Mutating a nanobody against an 8-oxo-dGTP diphosphatase

The target, an 8-oxo-dGTP diphosphatase from Spirochaetales: MKDAIQNVAAGIFIKDRQVLIAQRNRTTRNPAFRGLWEFPGGKQEEGETILQCLEREIMEEFAVRCRADKILIESPYAYDFGAINLVGISGELLDENLTLTVHDAYRWVRIEDLPNYAFPPADLPLIEHIKNLR

The starting nanobody: QVQLVESGGGLVQAGGSLRLSCTASGYTLSGAIVAWYRQAPGKERELVAAIFVLGRTLYADSVKGRFTISRDNTKNTVSLQMDSLKPEDTAVYYCNARSIGPGYSVTKNFWGQGTQVTVSS

In silico complex, binder last:
């Protein structure tokens, strides 16, 4: 039997009260998602934990290593045939020199400035959680 | 050896209630997403309800307001309270667990053998 729930890792990397966000490719097929910002990550594959997934995705997307620390929040989202579970994961980048492979841009932004950026609806609970970190 | 065991199925009249339980042996459910699926004869399996590692829940539209999923980590058990049952709820119900938590080297995806729920009109 197949599991209808797809876990997606989302990296929450905070340094000096700033968080890393990345901009989706503007050639994205769905116009509603073009140019939206996101917390970087990707879909969990068979045989890995969600923390391992984040570490793999960051290497694939930015060509740097990271250490994934712990799950902070889950943001489940239902659709007609199944569900996605966006998992916010704290971590640390182990290199400062990011090379973009799939995103159009990245930025380190102050947490209070996150509302100035457009995010997909599934990311909004993660933003609220980050804003409540002290 | 990991085993998920469903219990609590049976025959019930329409409008009645049943409580399904899923208990794990050889595996700790507290770090897992646990979901109930169901499959009626001649139909595709469908997601019914899920409880996520940090306690958020998700329900199929067809069961919202009637079914409640809950977790008891002290008993390593996830339950599905099914109220206001209808004949269309008749199916084999399966428990599924998938780990996403830290501390393990790989994600594991486990299925129970299923328990029959039959709702008579």
């Amino acid at each position: 039997m197949k599991d209808a729930i797809q876990n997606v890792a989302a990296g929450i990397f905070i340094k000096d009260r700033q968080v890393l966000i990345a901009q989706r490719n503007r050639t994205t097929r769905n116009p509603a998602f073009r140019g939206l910002w996101e917390f970087p990550g990707g879909k969990q594959e068979e045989g890995e934990t969600i923390l391992q997934c984040l570490e793999r995705e960051i290497m694939e997307e930015f060509a740097v290593r990271c250490r994934a620390d712990k799950i902070l929040i889950e943001s489940p989202y239902a659709y007609d045939f199944g569900a996605i579970n966006l998992v916010g994961i704290s971590g640390e980048l182990l290199d400062e020199n990011l090379t973009l492979t799939v995103h159009d841009a990245y930025r380190w932004v102050r947490i209070e400035d996150l509302p100035n950026y457009a995010f997909p609806p599934a990311d909004l609970p993660l933003i609220e959680h980050i804003k409540n970190l002290r | 050896q990991v085993q998920l065991v469903e219990s609590g199925g049976g025959l019930v009249q329409a409008g009645g209630s049943l409580r399904l339980s899923c208990t794990a042996s050889g595996y700790t459910l507290s770090g897992a997403i646990v979901a109930w699926y169901r499959q009626a004869p001649g139909k595709e399996r469908e997601l019914v309800a899920a409880i996520f590692v940090l306690g958020r829940t998700l329900y199929a539209d067809s069961v919202k307001g009637r079914f409640t999923i809950s977790r008891d980590n002290t008993k390593n058990t996830v339950s599905l309270q099914m109220d206001s049952l209808k004949p269309e709820d008749t199916a084999v119900y399966y428990c599924n667990a998938r780990s996403i938590g830290p501390g393990y080297s790989v994600t594991k995806n486990f299925w129970g053998q299923g328990t029959q729920v039959t709702v008579s009109s």

The site spanned the target's N-terminal residues, a strand running from Ile71 to Ala78, and a glutamate-rich loop from Gln44 to Thr49, beside Ile50. The nanobody's framework met the N-terminus, CDR2 lay along the strand, and CDR3 reached toward the loop. Numbering is sequential along each chain. All structures and effects were computed, and none was confirmed by experiment. Each mutant was built on and compared with the reference, the best design so far.

With Val106 to Gly in CDR3, predicted binding was weaker than for the starting nanobody. Valine had rested against target Gly47, whereas the mutant could not be placed reliably. Glycine removes the side chain and loosens the backbone, either of which may have unsettled the loop.

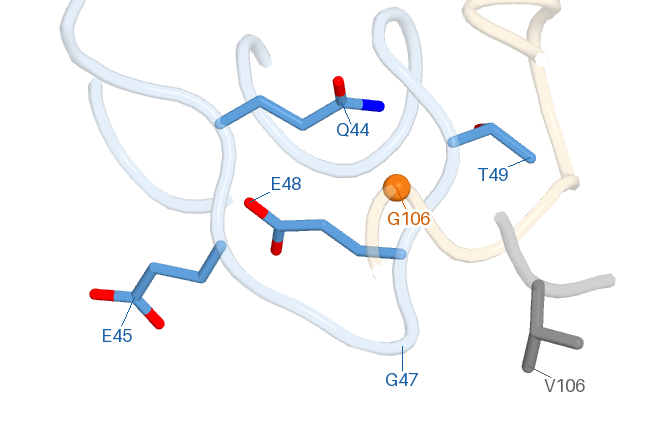
Val106 to Gly, overlaid on the earlier pose near target Gly47 and Glu48, with the old side chain gray, the new orange and target residues blue. Only one of the repeated predictions is pictured each time, with dashes for its possible hydrogen bonds; a bond that most other predictions lack is treated as absent in the text.

Introducing Arg98 to Asn and Thr107 to Asn in CDR3 left modelled binding about the same, and the reference stayed. Position 98 lost its salt bridge to target Asp3, and framework Tyr37 and Arg45 lost hydrogen bonds nearby. Asn107, however, met target Gln44 and formed a backbone hydrogen bond with Glu48, where threonine had made no consistent contact. Loss and gain may have cancelled.

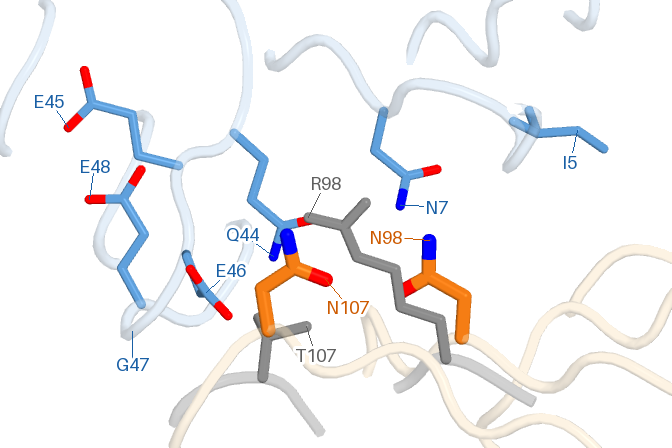
Arg98 to Asn and Thr107 to Asn, with target Ile5, Asn7, Gln44 and Glu48.

Adding Val53 to Leu in CDR2 and Val106 to Pro was predicted to tighten binding, and this mutant became the reference. Leu53 kept the backbone hydrogen bond to target Glu74, while Pro106 lay against Glu48 as well as Gly47. Proline may have stiffened CDR3 in a useful shape, although the two mutations were not separated.

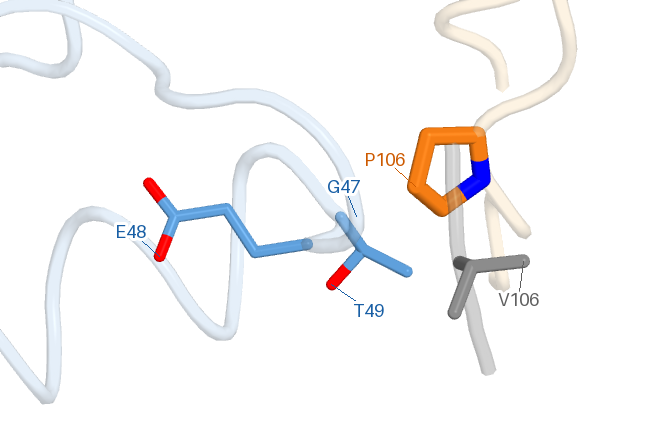
Val106 to Pro beside target Gly47, Glu48 and Thr49.

The mutant with Arg98 to Val and Ile100 to Leu, both in CDR3, was predicted to bind more loosely than the reference. Leucine touched target Asn7 as isoleucine had, but the short, uncharged Val98 only grazed Ala4 and Asn7. The lost salt bridge to target Asp3 was the more plausible cost.

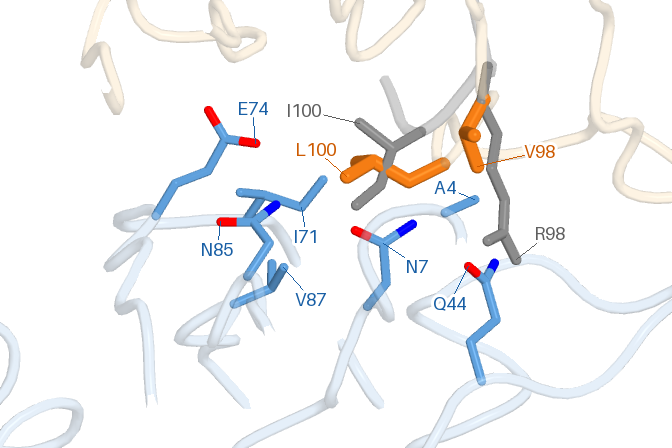
Arg98 to Val and Ile100 to Leu, with target Ala4, Asn7 and Val87.

After Arg56 to Asn in CDR2, computed binding fell sharply. Arginine had lain against target Pro76 and hydrogen-bonded to the backbone of Glu74. Asparagine may have been too short to do both, but no dependable pose emerged to show this.

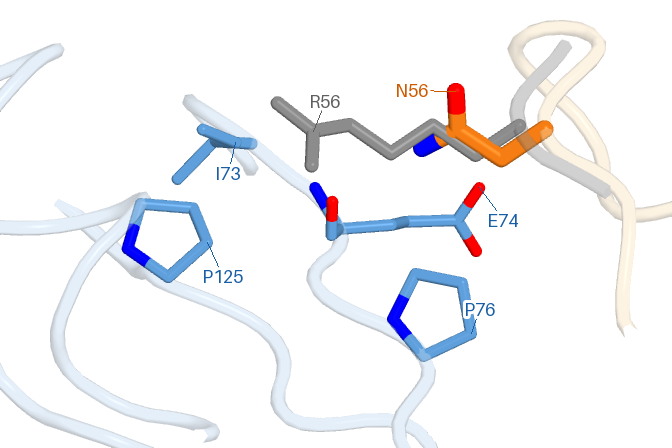
Arg56 to Asn near target Glu74 and Pro76.

For Ile100 to Leu with Pro102 to Val in CDR3, expected binding was stronger, and both were carried forward. Leu100 now reached beyond target Asn7 to the hydrophobic Ile50, Ile71 and Val87, and its backbone hydrogen-bonded to Gln44 and Ile50. Val102 made no lasting contact, where proline had brushed target Ile71. Since Leu100 had not made these contacts earlier, removing the proline, or keeping Arg98, may have let it settle in.

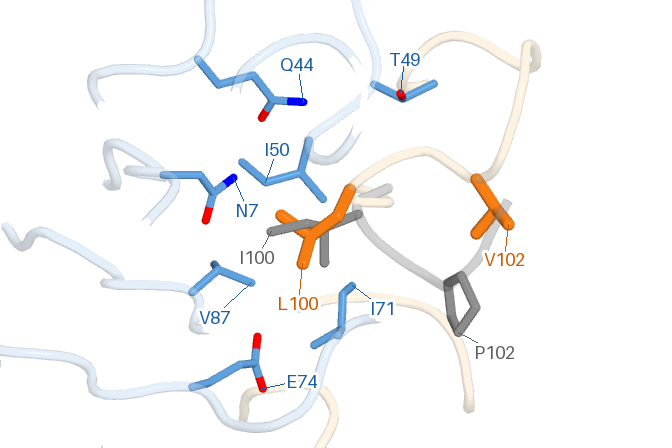
Ile100 to Leu and Pro102 to Val, with target Gln44, Ile50, Ile71 and Val87.

With Leu58 to Val in CDR2 and Leu100 to Trp, predicted binding was far weaker, and the complex had no trustworthy arrangement. Leu58 had touched target Pro76, and Leu100 had occupied the patch around Ile50. Tryptophan may have been too bulky, or valine too short.

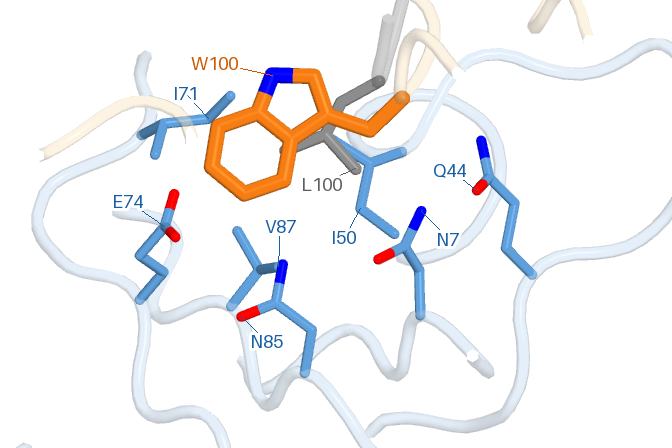
Leu100 to Trp among target Asn7, Ile50, Ile71 and Val87.

Introducing Ile33 to Tyr in CDR1 and Tyr104 to Glu in CDR3 lowered modelled binding. Tyr33 sat more closely against target Ile5 and Asn7 than isoleucine had, and position 104 still only skimmed Thr49. These contacts did not explain the loss, though a new negative charge near the target's acidic loop may have been unfavorable.

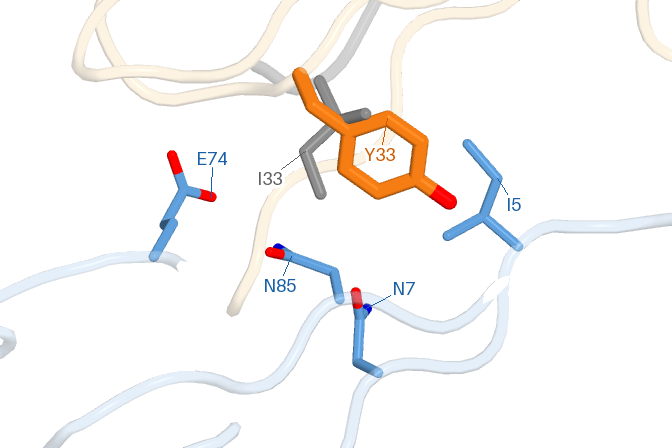
Ile33 to Tyr beside target Ile5, Asn7, Glu74 and Asn85.

Adding Arg56 to Asn, this time to the current reference, was predicted to weaken binding. Both side chains touched target Pro76, so the contacts offered no clear cause. Arginine's positive charge may have suited the neighborhood of target Glu74.

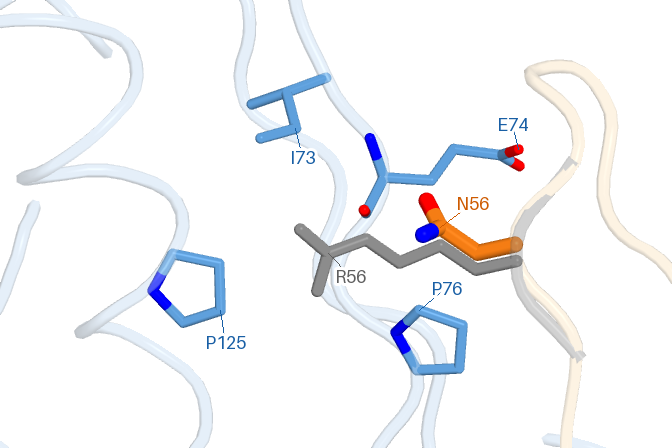
Arg56 to Asn with target Ile73, Glu74 and Pro76.

The mutant with Thr107 to Asn alone was expected to bind more tightly, and it became the reference. Threonine had only brushed target Gln44 and Glu48. Asn107 lay against Gln44 and hydrogen-bonded to the backbone of Glu45, Gly47 and Glu48, while the nanobody's Pro106 gained contact with Gly47 and Glu48. An amide can both donate and accept hydrogen bonds, which suits an exposed loop backbone. This supported the idea that Asn98 had masked a gain earlier.

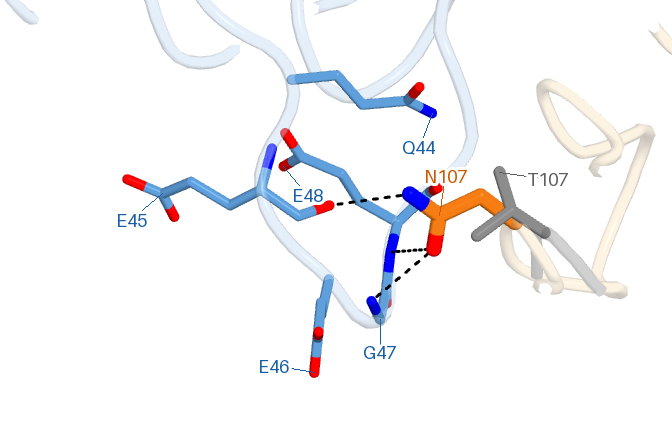
Thr107 to Asn against the target loop from Gln44 to Glu48.

After Phe52 to Tyr and Leu54 to Met in CDR2, computed binding was greatly reduced. Tyr52 kept phenylalanine's contacts with target Ile5, Glu74, Pro76 and Asn85, and Met54 kept leucine's while adding Leu72. The contacts therefore left the drop unexplained. Burying a hydroxyl or adopting a more flexible side chain could each have carried a cost.

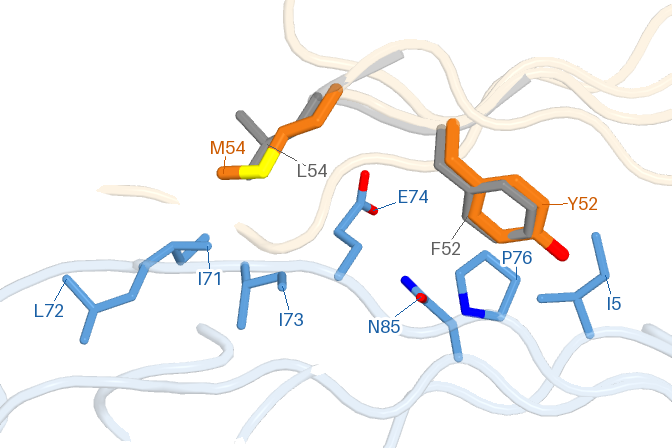
Phe52 to Tyr and Leu54 to Met, with target Ile5, Leu72, Ile73, Glu74 and Pro76.

For Leu100 to Val, expected binding was much weaker than the reference's. Valine retained the backbone hydrogen bonds and the contacts with target Asn7 and Ile50, but no longer reached Val87. Filling this hydrophobic patch apparently required leucine's extra length.

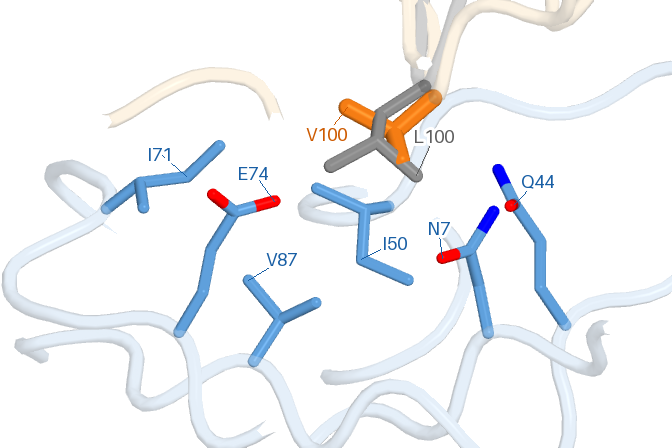
Leu100 to Val among target Asn7, Ile50 and Val87.

With Pro106 to Asp, predicted binding was far weaker. Aspartate touched target Gly47 but not Glu48, and the neighboring Asn107 lost its backbone-to-backbone hydrogen bond with Glu48. Charge repulsion and a less constrained CDR3 may both have contributed.

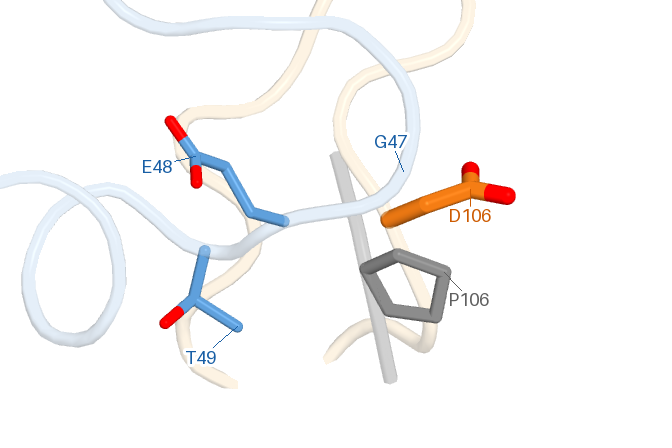
Pro106 to Asp beside target Gly47 and Glu48.

Introducing Arg56 to Val lowered modelled binding, although contact with target Pro76 remained. As with asparagine, the contacts gave no reason, but both replacements were shorter and uncharged, suggesting that reach or charge mattered.

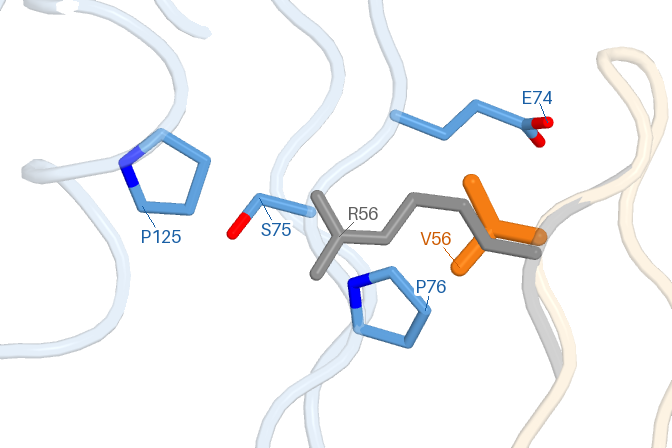
Arg56 to Val near target Glu74, Ser75 and Pro76.

Adding Leu54 to Arg was predicted to weaken binding. Arginine hydrogen-bonded to the backbone of target Ile71 and Leu72, but gave up leucine's packing against Ile73 and its backbone bond to Glu74. The new polar contacts seemingly did not repay that loss.

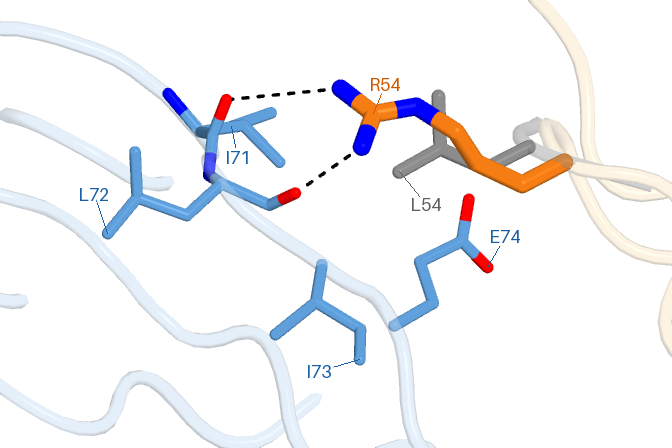
Leu54 to Arg along the target strand from Ile71 to Glu74.

The best design carried Val53 to Leu, Ile100 to Leu, Pro102 to Val, Val106 to Pro and Thr107 to Asn. Its interface was modelled with confidence, and its predicted binding was far stronger than the starting nanobody's.

Its sequence: QVQLVESGGGLVQAGGSLRLSCTASGYTLSGAIVAWYRQAPGKERELVAAIFLLGRTLYADSVKGRFTISRDNTKNTVSLQMDSLKPEDTAVYYCNARSLGVGYSPNKNFWGQGTQVTVSS

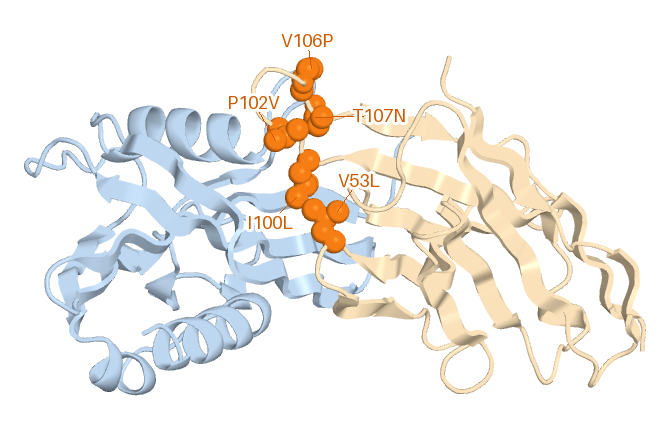
The whole final complex, with the target pale blue, the nanobody pale orange and the mutated side chains as orange spheres.

In CDR3, the predictions favored leucine at 100 to span target Ile50 and Val87, proline at 106 against Gly47 and Glu48, and asparagine at 107 to bond with that loop's backbone. Arg98 appeared worth keeping for target Asp3, although it was never mutated alone. In CDR2, they favored retaining Phe52 against target Ile5 and Pro76, Leu54 against Ile73, Arg56 beside Pro76, and the backbone bonds from 53 and 54 to Glu74. Leu53 and Val102 arrived with other mutations, so their own contributions remained unknown. The predictions disfavored glycine or aspartate at 106, valine at 100, arginine at 54 and short neutral residues at 56. Tryptophan at 100, tyrosine at 52 and glutamate at 104 were also suspect, but were tried only in pairs.